The target is a MoaD/ThiS family protein from Caulobacterales.

Target sequence: MDERRRGRELAADLRPSAGNLLRRGGAPRMISVFVPSQLTAYTGGVTRVQAQGGTVGAVLDDLDRAYPGLKFRVIDEQDRVRRHMRLFVGQEETRDVRRSIAPGEELLIFGALSGG

Starting binder, a 78-residue minibinder: QAKFSDEFYKKLRKEIRKLKKAIRKAAKKLGKGENSDEEIDAMIDMAIFLLWRKFRRENGGNPSGFTFTELYDIYKNQ

Here is the predicted structure of the unmutated complex.
Amino acid sequence: MDERRRGRELAADLRPSAGNLLRRGGAPRMISVFVPSQLTAYTGGVTRVQAQGGTVGAVLDDLDRAYPGLKFRVIDEQDRVRRHMRLFVGQEETRDVRRSIAPGEELLIFGALSGG
Amino acid sequence: QAKFSDEFYKKLRKEIRKLKKAIRKAAKKLGKGENSDEEIDAMIDMAIFLLWRKFRRENGGNPSGFTFTELYDIYKNQ
Repeated sequence: MDERRRGRELAADLRPSAGNLLRRGGAPRMISVFVPSQLTAYTGGVTRVQAQGGTVGAVLDDLDRAYPGLKFRVIDEQDRVRRHMRLFVGQEETRDVRRSIAPGEELLIFGALSGG
Repeated sequence: QAKFSDEFYKKLRKEIRKLKKAIRKAAKKLGKGENSDEEIDAMIDMAIFLLWRKFRRENGGNPSGFTFTELYDIYKNQ
């Protein structure tokens, strides 16, 4: 019973050696991400996940590595946020994947009823 | 910066109860139609977000450590 490490962040056993995940400049860029209920099938039922990145797009890329296919539900091949998706950085809505995300901010993903 | 005071937490639990009652009533009406489960889920997510924004605005605008995902967890566990 030693692992409250429930998988946490996934690759706990297989840490990429100091790749792009490590701290560059001191603190890692871990961003808390809310995954809407319509998309939790991609995350195994989990609505709160962590990802690395300094922009919306970088965070979505990191999420897609952990949960293949999730990025495509949020943005299209041209990096445009889909019309039925709404993204917030903290309290501020954005449709621009180049928007910066500061440490301590959250990326919130909400879906309308498009899952259908 | 104060953590969650007893008063803040009591207000939050009260608002969560009110929200859950409102969602339950709405879900009963929507449950008569198709795709109501997904629609209800989307409504719940957005309603919790709106509650979070309202709480931040009304309670000093910046409760340390009170993120949206934390509110979501409290809502789900209450």

All structures and outcomes here are computed predictions, not laboratory measurements.

Problem: Binder T69, in helix 3, rests against target R48 and hydrogen-bonds to target E106. Is the T69F candidate predicted to bind better or worse than the starting design?

Solution: Better, so T69F is kept and this candidate becomes the incumbent, the best design so far. The ring lies against target S32, V33, F34, R48, E106 and L108. Covering this partly nonpolar strand surface probably outweighs losing the hydrogen bonds to E106 and the salt bridge from binder D73 to target R48.

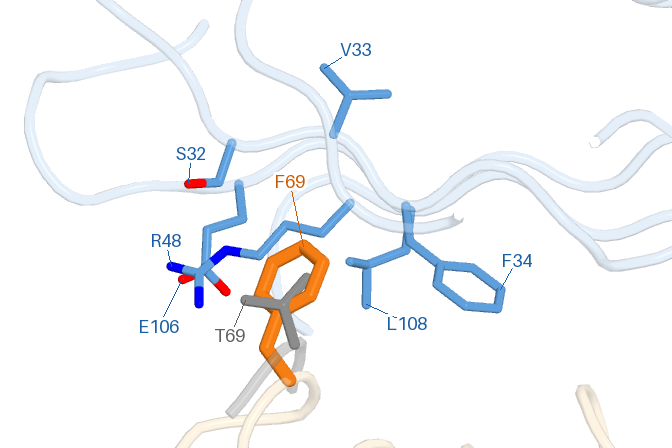
T69F beside target S32, V33, F34, R48, E106 and L108, with the old side chain gray, the new one orange and target residues blue. These views use one predicted model apiece and draw its polar contacts as dashes; the text follows the consensus of the predictions, so the two can differ.

Problem: Binder F49, in helix 2, sits against target F88, L108 and F110. True or false: the F49L candidate and the incumbent are predicted to bind about equally?

Solution: True, and F49 stays. Leucine no longer reaches target L108 but still meets F88 and F110, which suggests that an aromatic ring is not essential here.

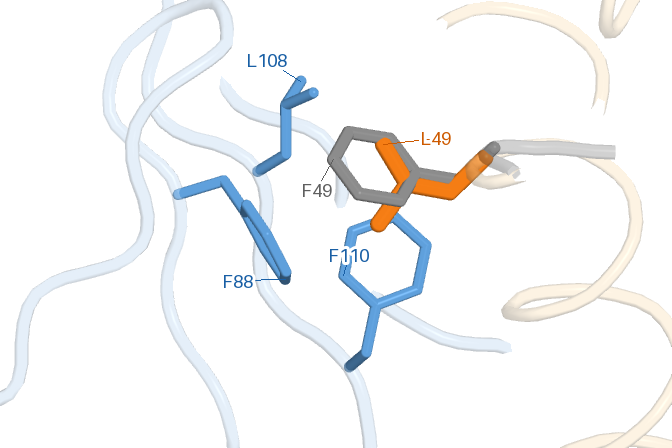
F49L near target F88, L108 and F110, with the old binder laid onto the new pose.

Problem: Binder Y72, in helix 3, touches target F34 and T47 and hydrogen-bonds to target S37. Is Y72W likely to gain or lose predicted affinity?

Solution: Likely neither, so Y72 remains. Tryptophan keeps the contacts with target F34 and T47 but lacks the hydrogen bond, which apparently adds little or is offset by the larger ring.

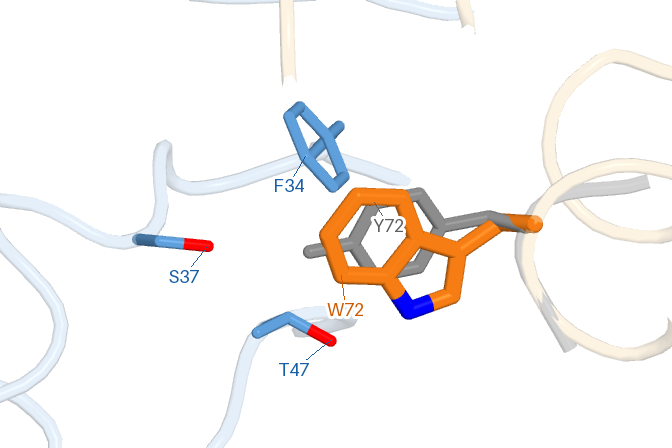
Y72W beside target F34, S37 and T47.

Problem: F49I replaces the binder ring that meets target F88, L108 and F110. Would the model have it bind better or worse than the incumbent?

Solution: Far worse, and the change is dropped. Isoleucine touches target F88 and F110 just as leucine does, so those contacts do not explain the gap. Its branch next to the backbone may fit the helix poorly and shift the interface: binder R53 leaves target Q91 and approaches the like-charged target R86.

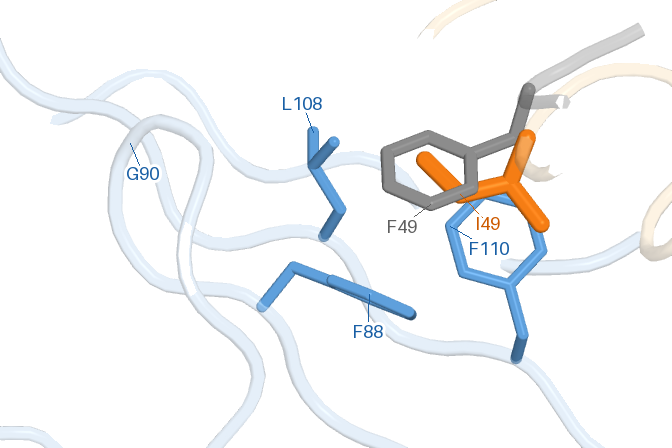
F49I near target F88, G90, L108 and F110.

Problem: Binder F69 covers target S32, V33, F34, R48, E106 and L108. The claim is that F69M leaves predicted binding about equal. Does it hold?

Solution: No, the candidate is predicted to bind worse, and F69 stays. Methionine reaches the same residues, and binder D73 even regains its salt bridge to target R48. A flat, rigid ring probably fills this surface better than a flexible chain.

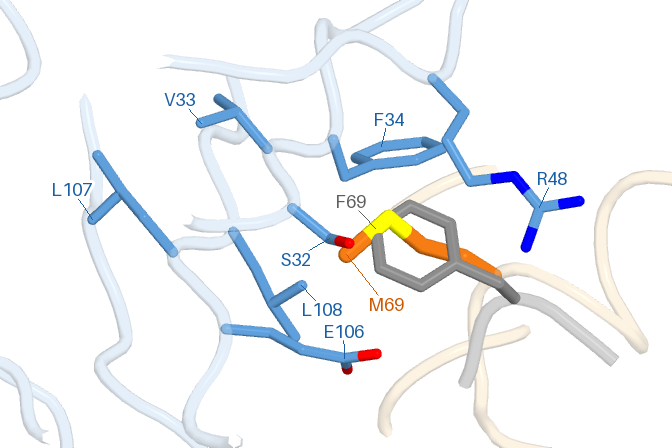
F69M among target S32, V33, F34, R48, E106 and L108.

Problem: Binder N35 lies in a loop and has no lasting contact with the target. Assess whether N35L should gain or lose computed affinity.

Solution: Computed affinity holds, and N35 is retained. Leucine makes no lasting contact either, so its nonpolar surface presumably has nothing to bury itself against.

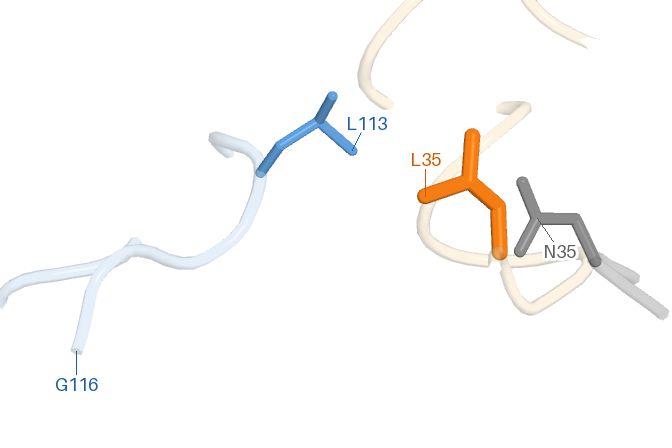
N35L with target L113 and G116.

Problem: D41S+D45H+F49W+R56T alters binder helix 2. D41 grazes target S37, while D45 hydrogen-bonds to S37 and touches target F34 and F110. F49 meets target F88, L108 and F110, and R56 meets target Q91. Is predicted binding better or worse?

Solution: Far worse, and the changes are discarded. The model cannot place this candidate reliably. Lost hydrogen bonds at binder position 45 or crowding at 49 could be responsible, but no change is tested alone.

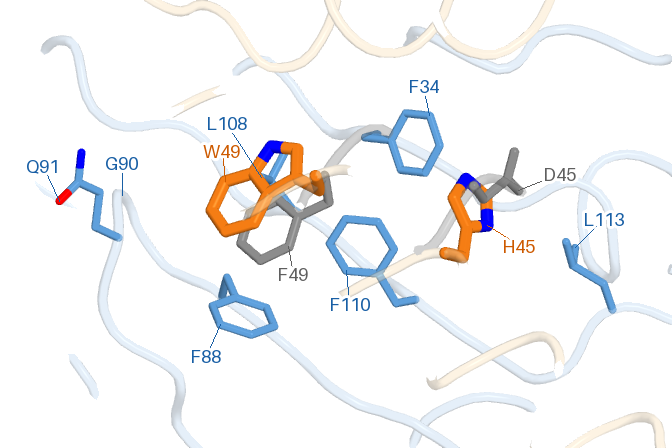
F49W and D45H near target F34, F88, L108 and F110.

Problem: Binder A42, in helix 2, only brushes target S37, Q38 and G111. True or false: A42I and the incumbent are expected to bind about equally?

Solution: False; the candidate is predicted to bind better and becomes the incumbent, adding A42I to T69F. Isoleucine settles against target Q38, G111, A112 and L113, probably filling a space that alanine leaves open.

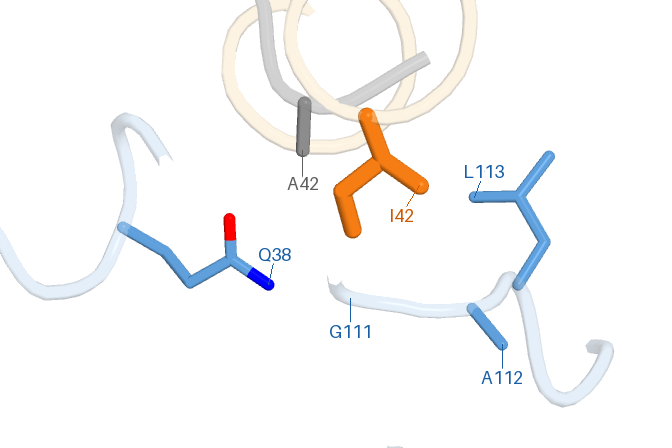
A42I against target Q38, G111, A112 and L113.

Problem: F49E puts an acid where the binder touches target F88, L108 and F110. Is predicted affinity likely to rise or fall?

Solution: It falls sharply, so F49 stays. No dependable bound arrangement emerges. The likely cause is the cost of stripping water from a carboxylate and burying it among hydrophobic side chains.

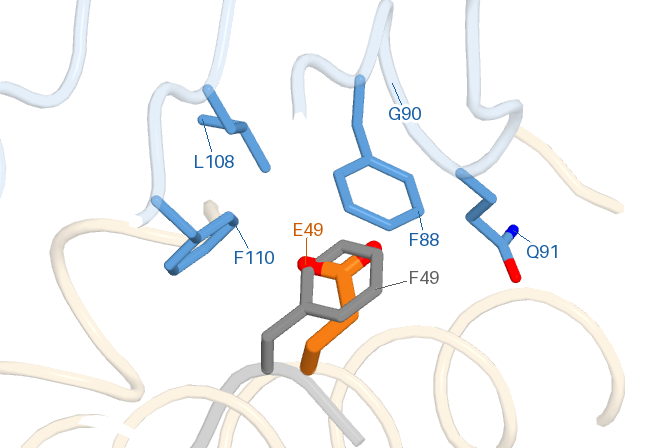
F49E near target F88, L108 and F110, with the candidate laid onto the earlier design's pose.

Problem: Binder W52, in helix 2, leans on target G90 and Q91. Would W52Y be predicted to bind better or worse than the incumbent?

Solution: Neither; it is about the same, and W52 remains. Tyrosine only skims target Q91, so the tryptophan's fuller contact with this loop seems to contribute little.

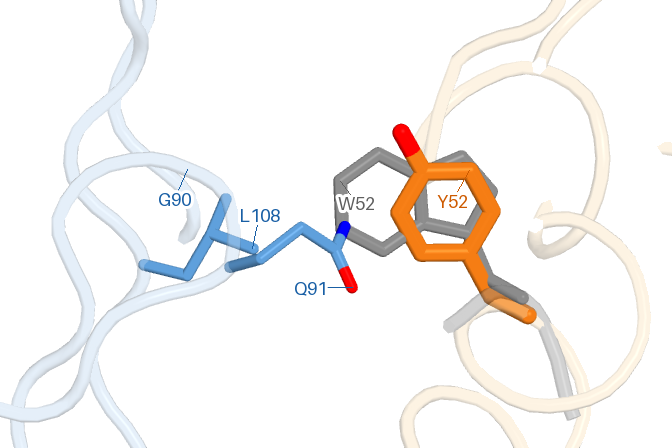
W52Y near target G90, Q91 and L108.

Problem: Binder S36, at the start of helix 2, makes no sustained target contact. Is it true that S36P leaves modelled binding about equal?

Solution: True, and the incumbent stands. Proline also stays clear of the target, although binder M43 loses touch with target L113. Helices often accept proline in their first turn, which may explain the tolerance.

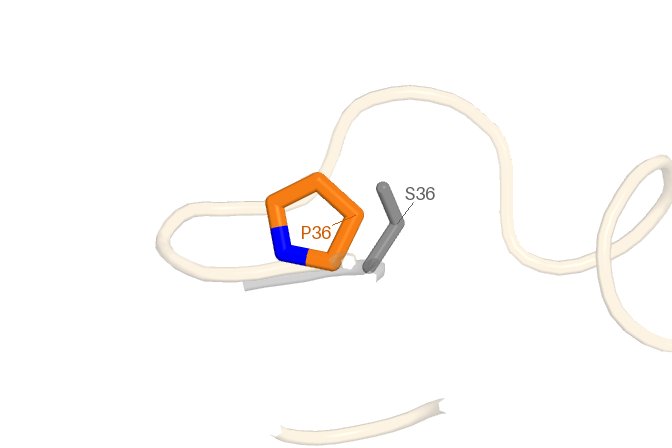
S36P, with no target residue close enough to be drawn.

Problem: Consider M43Y+D45E+R56K+N62A. In binder helix 2, M43 touches target L113, D45 meets target F34 and F110 and hydrogen-bonds to target S37, and R56 grazes target Q91. Binder N62, in a loop, has no lasting contact. Does the candidate gain or lose predicted affinity?

Solution: It gains, and all four changes enter the incumbent. Binder Y43 stays on target L113, E45 keeps the aspartate's contacts and adds target P36, and K56 lies against target Q91, while A62 remains uninvolved. Binder M46 now reaches target F88, and binder F49 and R53 engage target Q91, R53 by a hydrogen bond to its backbone. Binder D41 leaves target S37. Helix 2 may be seated more snugly, but no single change can be credited.

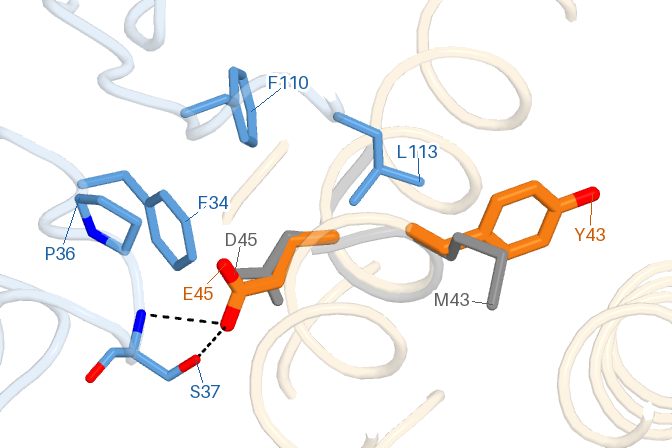
D45E and M43Y beside target F34, P36, S37, F110 and L113.

Problem: In E39Y+E45R+F68M+F69Y, binder E39 starts out against target L113 and E45 against target F34, P36, S37 and F110. In helix 3, binder F68 touches target F34, L108 and F110, and F69 covers the patch around target F34 and R48. Is predicted binding better or worse?

Solution: Far worse, and none is kept. The prediction settles on no trustworthy complex. Reversing the charge at binder position 45 while altering both phenylalanines plausibly disrupts the interface, though their shares are unknown.

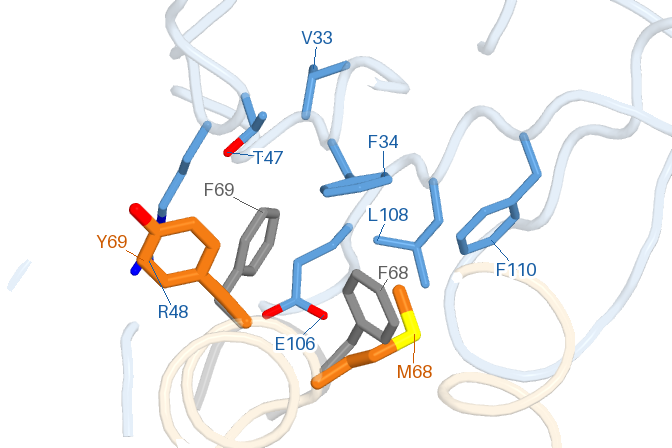
F69Y and F68M near target F34, R48, L108 and F110, with the candidate laid onto the earlier design's pose.

Problem: I42H+E45M+M46Y+W52T changes binder helix 2. I42 meets target Q38 and G111 to L113, E45 hydrogen-bonds to target S37, M46 touches target R86, F88 and F110, and W52 rests on target G90 and Q91. True or false: predicted binding is about equal to the incumbent's?

Solution: False; it is far worse, and the incumbent is unchanged. The binder's placement becomes uncertain. Methionine cannot reproduce the carboxylate's hydrogen bonds, and the new rings may not fit, but these effects cannot be separated.

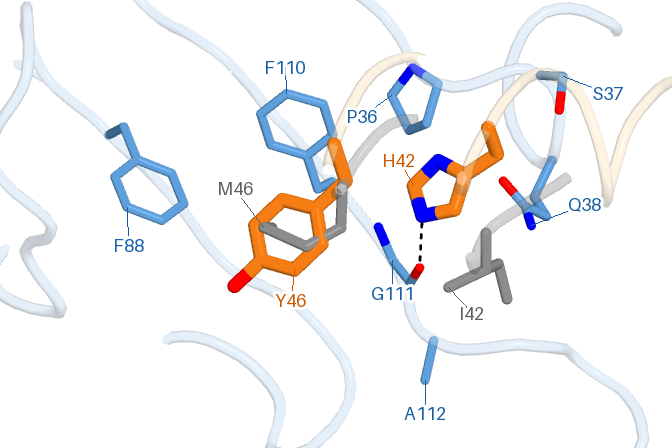
I42H and M46Y near target Q38, F88, F110, G111 and A112.

Problem: Binder K56 lies against target Q91. Is K56E expected to gain or lose affinity?

Solution: It is expected to lose a great deal, so K56 stays. Glutamate still touches target Q91, but binder R53 loses its hydrogen bond to that residue's backbone. Target E92 and E93 follow in the sequence and might repel an acid while suiting lysine or arginine, although no contact with them is seen.

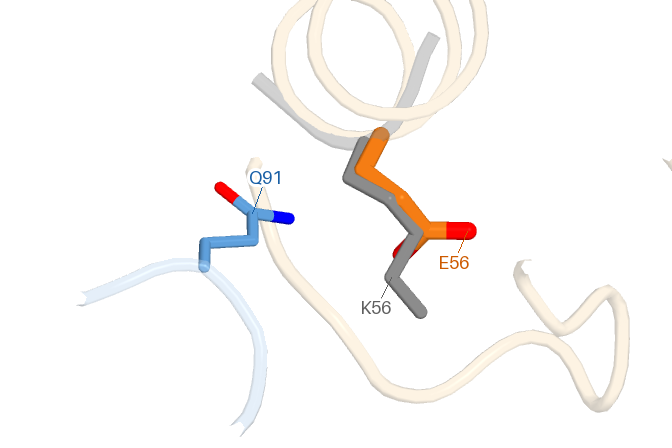
K56E beside target Q91.

Problem: Binder K21, in helix 1, has no persistent target contact. Would K21R bind better or worse in the prediction?

Solution: Neither, and K21 is retained. Arginine keeps the charge and also stays off the interface, so the target presumably senses no difference.

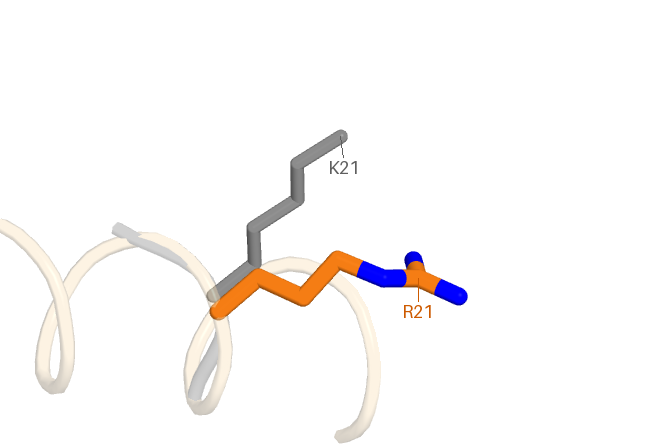
K21R, with no target residue near enough to show.

Problem: Binder E39, in helix 2, touches target L113. The claim is that E39A and the incumbent have about equal predicted binding. True or false?

Solution: True, so E39 remains. Alanine makes only glancing contact with target L113, suggesting that this position matters little while binder I42 and Y43 also cover that leucine.

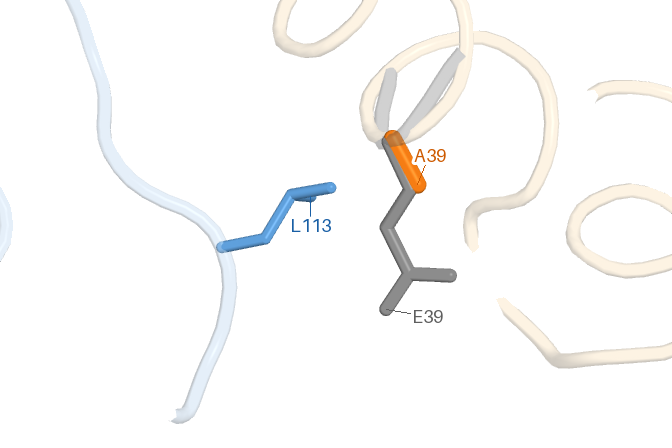
E39A beside target L113.

Problem: Take Y43S+K56A+F68D+F69L. Binder Y43 touches target L113, K56 touches target Q91, and F68 and F69 both meet target F34 and L108 along with neighboring strand residues. Assess whether predicted affinity rises or falls.

Solution: It falls steeply, and the changes are rejected. The model finds no convincing way to dock the candidate. An aspartate facing hydrophobic target residues is a plausible culprit, but the other changes also shrink contacting side chains.

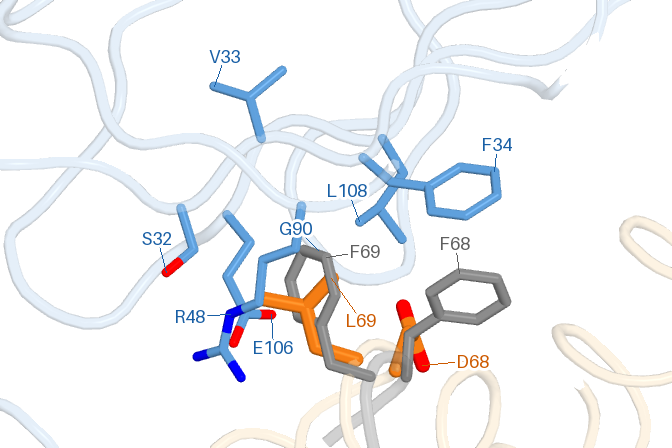
F69L and F68D near target F34, R48, E106 and L108, with the candidate laid onto the earlier design's pose.

Problem: S36P is now made in the present incumbent, where binder S36 still has no sustained target contact. Is the candidate predicted to bind better or worse?

Solution: Neither, and S36 stays. Proline again sits away from the target, which likely explains why it makes so little difference.

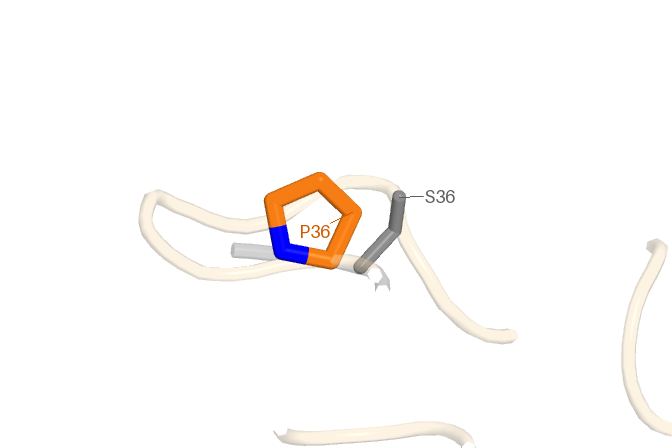
S36P, with no target residue within drawing range.

The best design overall carries A42I+M43Y+D45E+R56K+N62A+T69F. It is predicted to bind far better than the starting design, and its modelled interface is confident.

Final sequence: QAKFSDEFYKKLRKEIRKLKKAIRKAAKKLGKGENSDEEIDIYIEMAIFLLWRKFKRENGGAPSGFTFFELYDIYKNQ

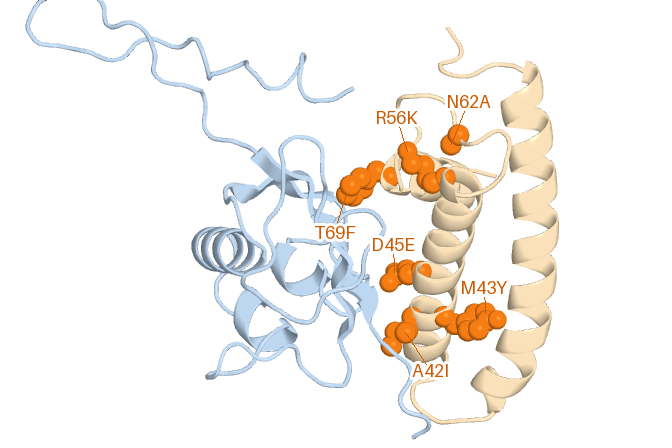
The whole final complex, with the target pale blue, the binder pale orange and side chains that differ from the start as orange spheres.

The predictions favor a binder whose helices 2 and 3 cover the target's hydrophobic strand residues F34, F88, L108 and F110. Binder position 69 does best with phenylalanine, ahead of threonine or methionine. Position 49 takes phenylalanine or leucine, and position 42 prefers isoleucine to alanine against target Q38 and G111 to L113. Binder M46 and F68 complete this nonpolar core, though neither is tested alone.

Around the core, the favored designs keep an acid at binder position 45, hydrogen-bonded to target S37, and a positive side chain at 56, which joins binder R53 and R57 at target Q91. Binder positions 21, 35, 36, 39, 52 and 72 tolerate the changes tried singly, without gain. The predictions argue against isoleucine or glutamate at 49, glutamate at 56, and combinations that replace core side chains with ones of very different size or charge.